Student: The target is a response regulator transcription factor from Mucilaginibacter: MNCFIIDDEPYSIDTLSSYIQETSSLTLVGSSSSAVDGMSKVLNAGDVDLVFLDVDMPTLSGIEIAKLLPQNISVIFCTAHARYAVKAFDVQAQDFLLKPVSFPRFLQAVNKVMASRHNVHQGNIDFQADALFINPGVKGKFVQITLHNILYIEGLKNYVLIHTNDGKNFITYLTMSEIQRSLTDKGFLRIHKSYIINKSKIVAIEGNTVKIEHDIDLPIGTTYREFFLQEITKFTLQSKRKN

The starting nanobody, numbered sequentially, is: QVQLVESGGGLVQAGGSLRLSCAASGRTSSINNMGWFRQAPGKEREIVGAIEWSDGSTYYADSVRGRVTISRDYAQNTVYLQMNSLKPEDTAVYYCAAITEIVINGWYDREFYQYWGQGTQVTVSS

Modelled complex:
Amino acid sequence: MNCFIIDDEPYSIDTLSSYIQETSSLTLVGSSSSAVDGMSKVLNAGDVDLVFLDVDMPTLSGIEIAKLLPQNISVIFCTAHARYAVKAFDVQAQDFLLKPVSFPRFLQAVNKVMASRHNVHQGNIDFQADALFINPGVKGKFVQITLHNILYIEGLKNYVLIHTNDGKNFITYLTMSEIQRSLTDKGFLRIHKSYIINKSKIVAIEGNTVKIEHDIDLPIGTTYREFFLQEITKFTLQSKRKN
Amino acid sequence: QVQLVESGGGLVQAGGSLRLSCAASGRTSSINNMGWFRQAPGKEREIVGAIEWSDGSTYYADSVRGRVTISRDYAQNTVYLQMNSLKPEDTAVYYCAAITEIVINGWYDREFYQYWGQGTQVTVSS
């Protein structure tokens, strides 16, 4: 595969170039530190298969560049900002790499691209394991949210707020019941009419309050308490200490 | 936190043009959407238009469609509202607003906007 890098940080270009050189199935055909220059070079070359693309660049965002590229060119975003994961899915990027990029993660992303190009052109959905998918009401468009990043989900009258580890919240028109059904057997518990929590993020349970990561306290609703305690006691060790 | 400062309001004759600016400061890397709202005396605050920061997608209210353009300057963290063919009915206080949450759909919904500017008066004389 012929690769091109567009990133305004020289260190990022150097890192990705080194990784490409160590990967025998890849050939680096160019790079650019300029969004506009990089896009022009990719389009004029005619033989680029894969672009490693920074999102947050001066003058033209990587999301805009991805929309303008021919559909036969695969895109892997490489950025310091996890908030762009949703936007990367909107433009059908093959993967999303969070800086600093490790070589194993780089190889995983490249292998996804190679598998996708071998099997099916366009229409393949690339999943991270254990993700929530949301259709915003646009045909063929899906928003992916990695379940591991979710702390809890908060219900508001007509929409929900999905709270994540990095402080990037997602707002969407869904009901708590719809999200609860999508998360069945995925490690989430509804604890209140307005709260669904990620079990893996529980720090402590004190009375009618669940304490989760980042010093967040959430109330357990009266009608949810019995089921919640049943689920939690299944995984509770009893200390042998007298108290 | 995000701070928003509007400028460019004033008095203009009907049929004229005016360009509003909204400069964002603070944690501007967290901004996902920016919008323009207006409030005429005795009326509710209503959307004029909005822009999605990462891809430049725009929304315009039907009452202003074809007469306004929203644009952005990445380097200056600034959003512009170009208003043309102004009518006396466009007289209002114009507010800039921002969303820092990732809005999957409905980023033109007033309820999603978290940060608001002080507003700038636009007056269109007949």
């Amino acid at each position: 595969m012929n690769c091109f890098i567009i990133d305004d940080e020289p260190y990022s270009i150097d890192t990705l170039s080194s990784y490409i050189q160590e990967t025998s199935s890849l050939t680096l055909v160019g790079s650019s530190s300029s969004a506009v220059d990089g896009m022009s070079k990719v389009l004029n070359a005619g033989d680029v298969d894969l672009v490693f693309l920074d999102v947050d660049m001066p003058t033209l965002s990587g999301i805009e560049i991805a929309k303008l590229l021919p559909q036969n060119i695969s895109v892997i975003f490489c950025t310091a900002h996890a908030r762009y994961a949703v936007k990367a899915f909107d433009v059908q990027a093959q993967d999303f790499l969070l800086k600093p990029v490790s070589f194993p993660r780089f190889l995983q992303a490249v292998n996804k691209v190679m598998a996708s190009r071998h099997n099916v052109h366009q229409g393949n959905i690339d999943f991270q394991a254990d993700a929530l998918f949301i259709n915003p009401g646009v045909k063929g468009k899906f928003v992916q949210i990695t379940l591991h990043n979710i702390l809890y989900i908060e219900g508001l009258k007509n929409y929900v707020l999905i709270h994540t580890n990095d402080g990037k919240n997602f707002i969407t028109y869904l009901t708590m019941s719809e999200i609860q059904r999508s998360l069945t057997d995925k490690g989430f518990l509804r604890i209140h009419k307005s709260y669904i929590i990620n079990k893996s993020k529980i720090v402590a349970i004190e009375g009618n309050t669940v304490k989760i990561e980042h010093d967040i306290d959430l109330p357990i609703g009266t009608t949810y308490r019995e089921f919640f305690l049943q689920e939690i006691t299944k995984f509770t060790l009893q200390s042998k200490r007298k108290n | 936190q995000v701070q928003l400062v509007e400028s460019g309001g004033g008095l203009v004759q009907a049929g004229g043009s005016l360009r509003l600016s909204c400069a964002a400061s603070g944690r501007t890397s967290s901004i996902n959407n920016m919008g323009w709202f207006r409030q005429a005396p005795g009326k509710e605050r209503e959307i004029v238009g909005a822009i999605e920061w990462s891809d430049g997608s725009t929304y315009y209210a039907d009452s202003v469609r074809g007469r306004v353009t929203i644009s952005r300057d990445y380097a200056q963290n600034t959003v512009y509202l170009q208003m043309n063919s102004l009518k006396p009915e466009d007289t209002a206080v114009y507010y800039c607003a921002a969303i820092t949450e990732i809005v999957i759909n409905g980023w033109y919904d007033r309820e999603f906007y978290q940060y608001w500017g002080q507003g700038t008066q636009v007056t269109v004389s007949s």

Tutor: All structures and binding outcomes here are computed predictions, not measurements.

Student: What does I to W at position 104 do?

Tutor: This CDR3 isoleucine nestles among the target's I134, P136, V143, F170 and T172, and forms a backbone hydrogen bond with I171. The mutation is predicted to be harmful, so the start remains the incumbent. No reliable placement emerges, perhaps because tryptophan is too bulky for this largely nonpolar patch.

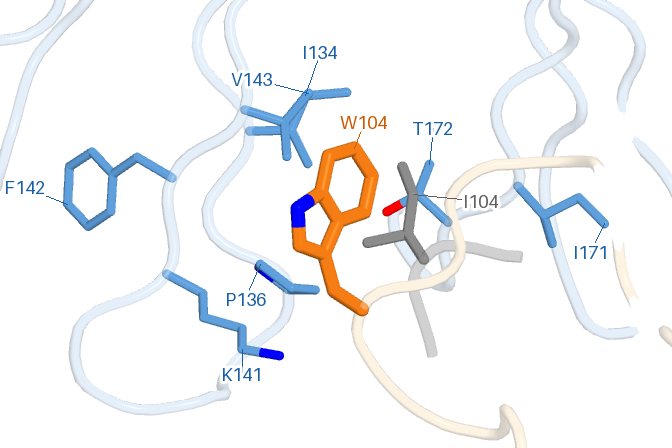
I to W at position 104 near I134, V143 and I171, with the old side chain gray, the new one orange and target residues blue. Only one of the repeated predictions is pictured each time, with dashes for its possible hydrogen bonds; only those that persist from model to model count as bonds in the text.

Student: And E to Y at position 101?

Tutor: The CDR3 glutamate lies against the target's N169 and I171. Computed binding goes up, making this the incumbent. Tyrosine keeps both contacts and reaches L161, while the binder's E111 gains contact and a backbone hydrogen bond with target Y159. A ring probably suits these nonpolar strand residues better than a charge does.

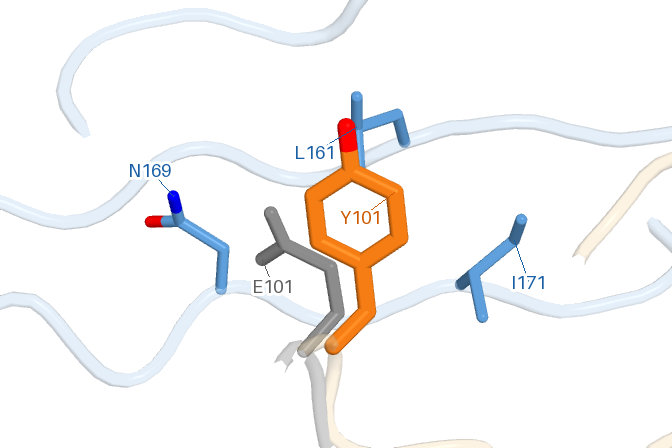
E to Y at position 101, beside target L161, N169 and I171.

Student: What about V to I at position 103 with N to D at position 105?

Tutor: In CDR3, V103 touches target I171, while N105 contacts P136 and Y173 and hydrogen-bonds to T172 and the Y173 backbone. The pair scores above the incumbent and replaces it. The pose shifts: I103 still meets I171, and D105 keeps the contacts without the hydrogen bonds. Binder Y108 gains target Y173, and binder E111 leaves Y159. Added nonpolar contact may help, but neither mutation can be credited alone.

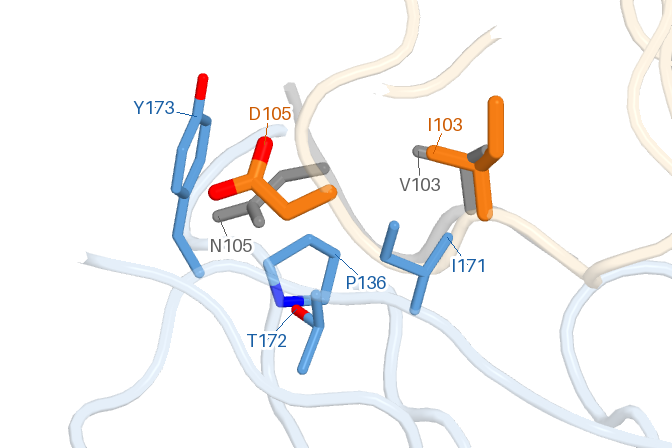
V to I at position 103 and N to D at position 105, with target P136, I171, T172 and Y173.

Student: How about I to V at position 104 with D to G at position 109?

Tutor: I104 occupies the nonpolar patch, and D109, also in CDR3, touches and hydrogen-bonds to target Y173. This design ranks far lower and is dropped, with no dependable pose. Valine may underfill the patch, and glycine cannot make the side-chain bond; either could matter.

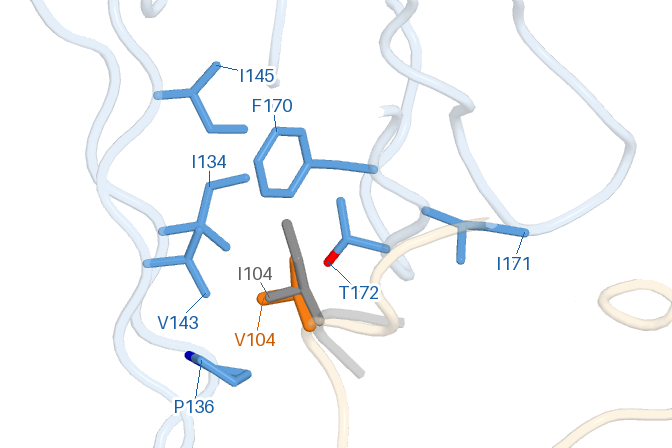
I to V at position 104, among target I134, V143 and F170.

Student: Suppose we take Y to W at position 59 and I to L at position 102?

Tutor: Y59, in CDR2, has no consistent target contact. I102, in CDR3, rests against target K168 and F170 and pairs its backbone with N169 and I171. Computed binding goes down sharply, so the incumbent stays. The binder's placement becomes uncertain. Leucine might support strand pairing less well than beta-branched isoleucine, though the tryptophan could also be responsible.

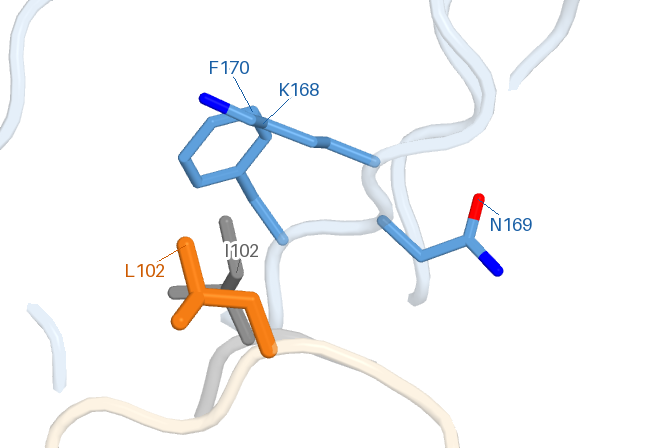
I to L at position 102, with target K168, N169 and F170.

Student: What happens with E to R at position 111?

Tutor: In the incumbent, this CDR3 glutamate forms a salt bridge with target K157. The mutation is predicted to be very harmful and is discarded. No convincing pose appears. Losing the bridge and putting a positive charge near lysine may be costly in this particular design.

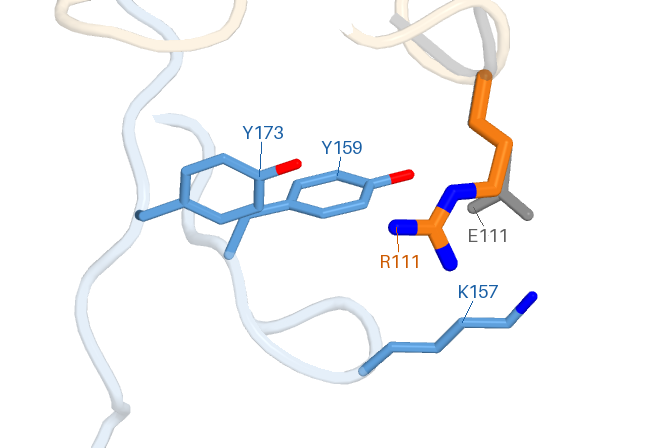
E to R at position 111, laid onto the earlier pose near target K157, Y159 and Y173.

Student: And Y to N at position 101 with I to Q at position 104?

Tutor: Y101 covers the target's L161, N169 and I171, and I104 sits against I134, V143, F170 and T172. The design scores far below the incumbent, which stands. It has no trustworthy pose. Both mutations offer polar amides to largely nonpolar surfaces, a plausible cause, though their effects cannot be separated.

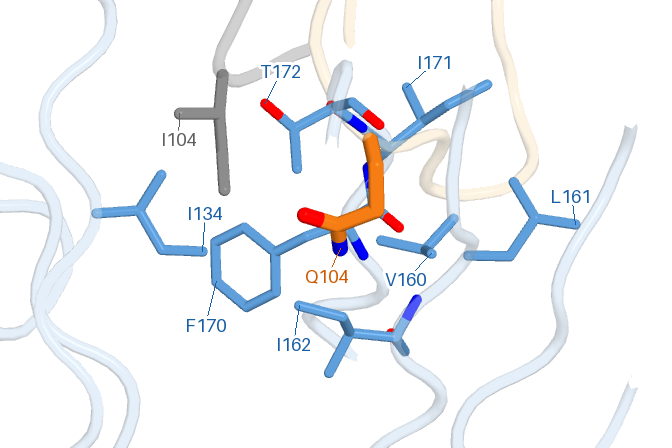
I to Q at position 104, laid onto the earlier pose near target I134, F170 and I171.

Student: What does I to T at position 99 bring?

Tutor: This CDR3 isoleucine only grazes target I171. The mutation is predicted to be helpful, giving a new incumbent. Threonine makes no lasting target contact, but binder I104 regains P136, and binder E111 adds close contact with K157. The benefit may be indirect, through how the loop settles.

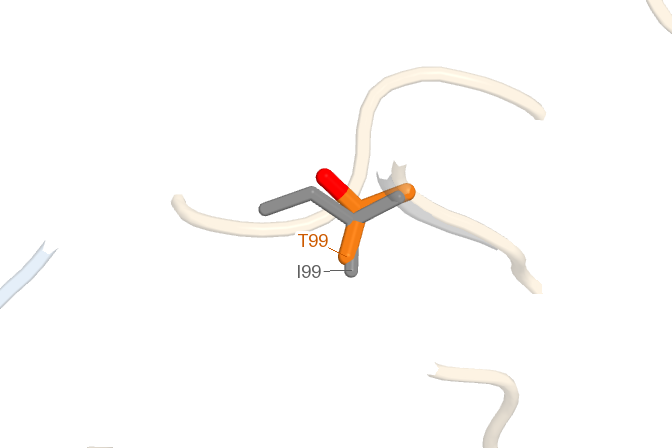
I to T at position 99, with the old binder laid onto the new pose and no target residue close enough to draw.

Student: What of M to V at position 34 with E to R at position 111?

Tutor: M34, in CDR1, makes no regular target contact, while E111 touches target K157 and forms the salt bridge. Together the mutations are predicted to be harmless, ranking about level, and the incumbent is retained. V34 also stays off the target, and R111 hydrogen-bonds to N158 and lies against Y159. So the bridge is not always needed. T99 or V34 might let arginine find these partners, but the contacts do not show why.

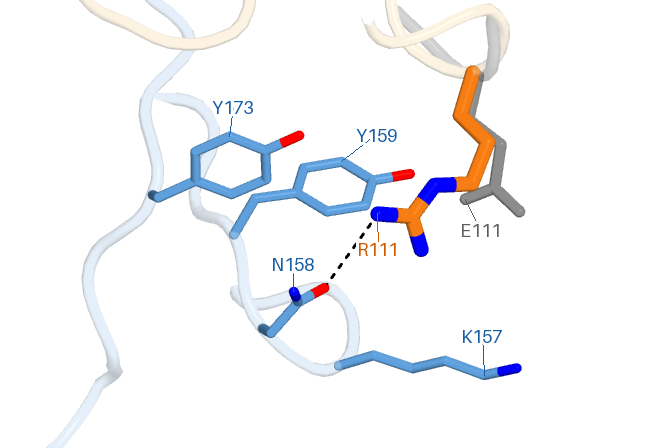
E to R at position 111, with target K157, N158, Y159 and Y173.

Student: How does W to K at position 107 fare?

Tutor: This CDR3 tryptophan has no persistent contact with the target. The design ranks lower and is set aside. Lysine reaches target Y173, but the pose moves: binder I104 and D105 lose P136, and binder Y108 loses Y173. D105 instead hydrogen-bonds to T172 and the Y173 backbone. Tryptophan may help shape the loop.

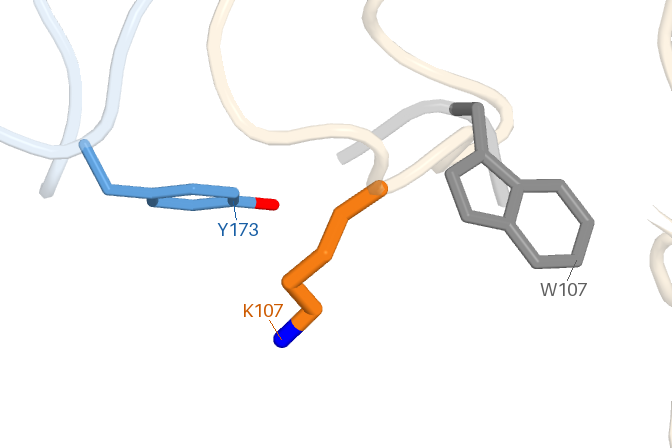
W to K at position 107 near target Y173, with the old binder laid onto the new pose.

Student: And Y to K at position 101 with F to Y at position 112?

Tutor: Y101 contacts the target's L161, N169 and I171; F112, in CDR3, meets Y159, I171 and Y173. Computed binding goes down steeply, leaving the incumbent in place. No pose is well supported. Adding a charge or a hydroxyl near I171 could disturb nonpolar packing, but the cause is not isolated.

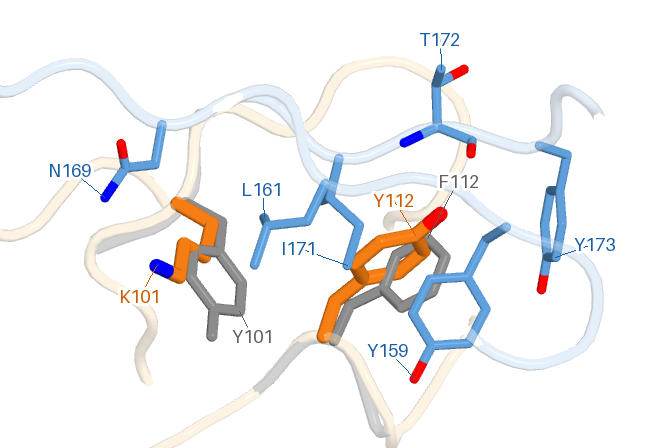
Y to K at position 101 and F to Y at position 112, laid onto the earlier pose around target Y159, L161 and I171.

Student: What about I to M at position 104 with D to T at position 105?

Tutor: I104 fills its patch, and both residues touch target P136. The pair ranks far lower and is not kept. In a shifted pose, methionine retains the backbone bond to I171 and reaches I145 but loses P136. Threonine keeps P136 and hydrogen-bonds to T172 and the Y173 backbone. Either mutation may reseat the loop unfavorably despite these new contacts.

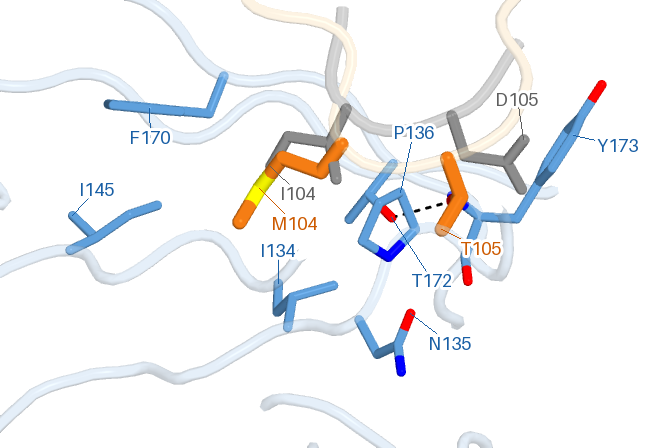
I to M at position 104 and D to T at position 105, with target P136, I145, T172 and Y173.

Student: And Y to L at position 108?

Tutor: This CDR3 tyrosine leans on target Y173. Leucine scores far below it, so tyrosine stays. L108 makes no stable contact, binder D109 loses Y173, and binder D105 trades P136 for hydrogen bonds to T172 and the Y173 backbone. The ring probably helps hold this stretch against the target's loop.

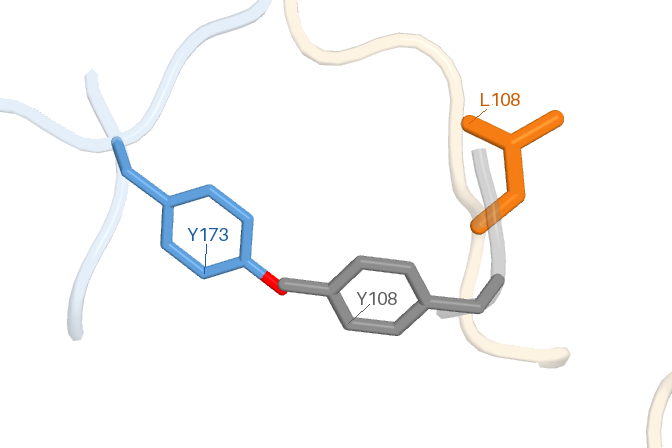
Y to L at position 108, beside target Y173.

Student: What does R to P at position 110 change?

Tutor: This CDR3 arginine has no sustained target contact. Computed binding is about unchanged, and the incumbent stays. Proline also remains off the target, and the loop apparently accommodates its rigidity.

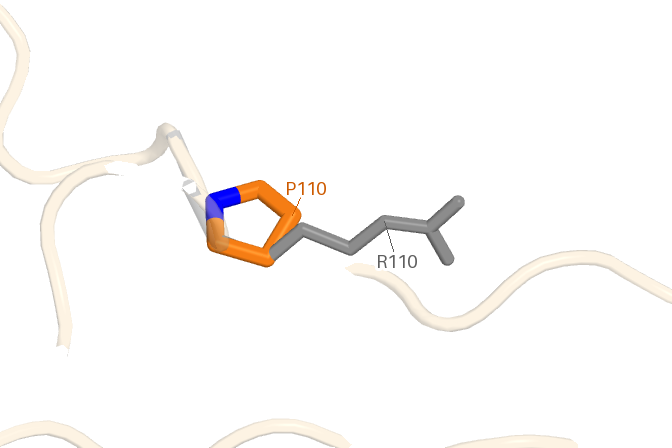
R to P at position 110, with the old binder laid onto the new pose and no target residue close enough to draw.

Student: And I to Q at position 104 with Y to E at position 108?

Tutor: I104 occupies the patch around target I134 and F170, and Y108 contacts Y173. The combination is predicted to be very harmful and is dropped. No reliable pose results, plausibly because polar groups replace both nonpolar and aromatic contacts.

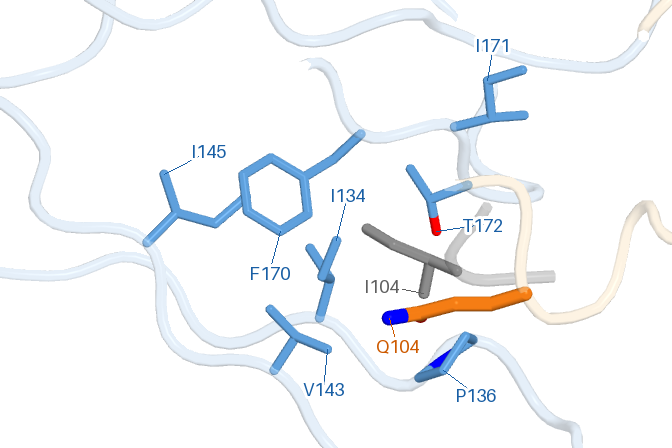
I to Q at position 104, among target I134, P136, V143 and F170.

Student: Which design ranks highest overall?

Tutor: The one carrying T99, Y101, I103 and D105. It ranks far above the start, with a moderately confident predicted interface: QVQLVESGGGLVQAGGSLRLSCAASGRTSSINNMGWFRQAPGKEREIVGAIEWSDGSTYYADSVRGRVTISRDYAQNTVYLQMNSLKPEDTAVYYCAATTYIIIDGWYDREFYQYWGQGTQVTVSS

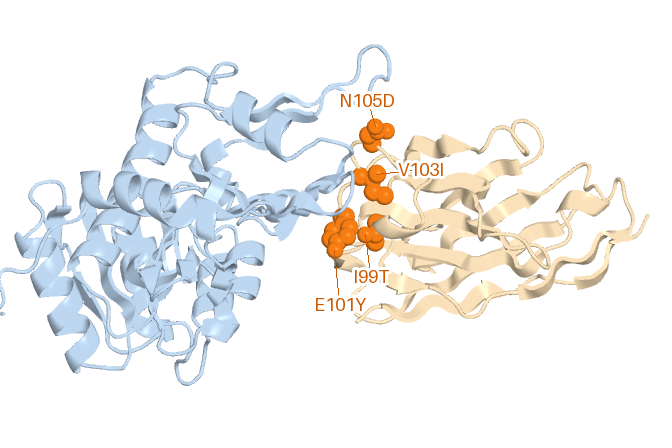
The final complex, with the target pale blue, the binder pale orange and side chains that differ from the start as orange spheres.

Student: What does this target want from a binder?

Tutor: The predictions favor a CDR3 whose I102 and I104 pair their backbones with the target strand at N169 and I171. Keep isoleucine at 104: every design with a larger, smaller, more flexible or polar replacement ranks lower, though only tryptophan appears alone. They also favor tyrosine at 101 over target L161, a branched nonpolar residue at 103, and the rings of Y108 and F112 against target Y173, which binder D109 hydrogen-bonds.

Binder E52 and E111 pair with target K141 and K157, although the need for glutamate at 111 depends on context. Away from steady contact, T99 and W107 are favored, and 110 tolerates proline. Avoid polar or charged substitutes at the nonpolar contacts, and avoid trading contact with target P136 for extra hydrogen bonds around T172.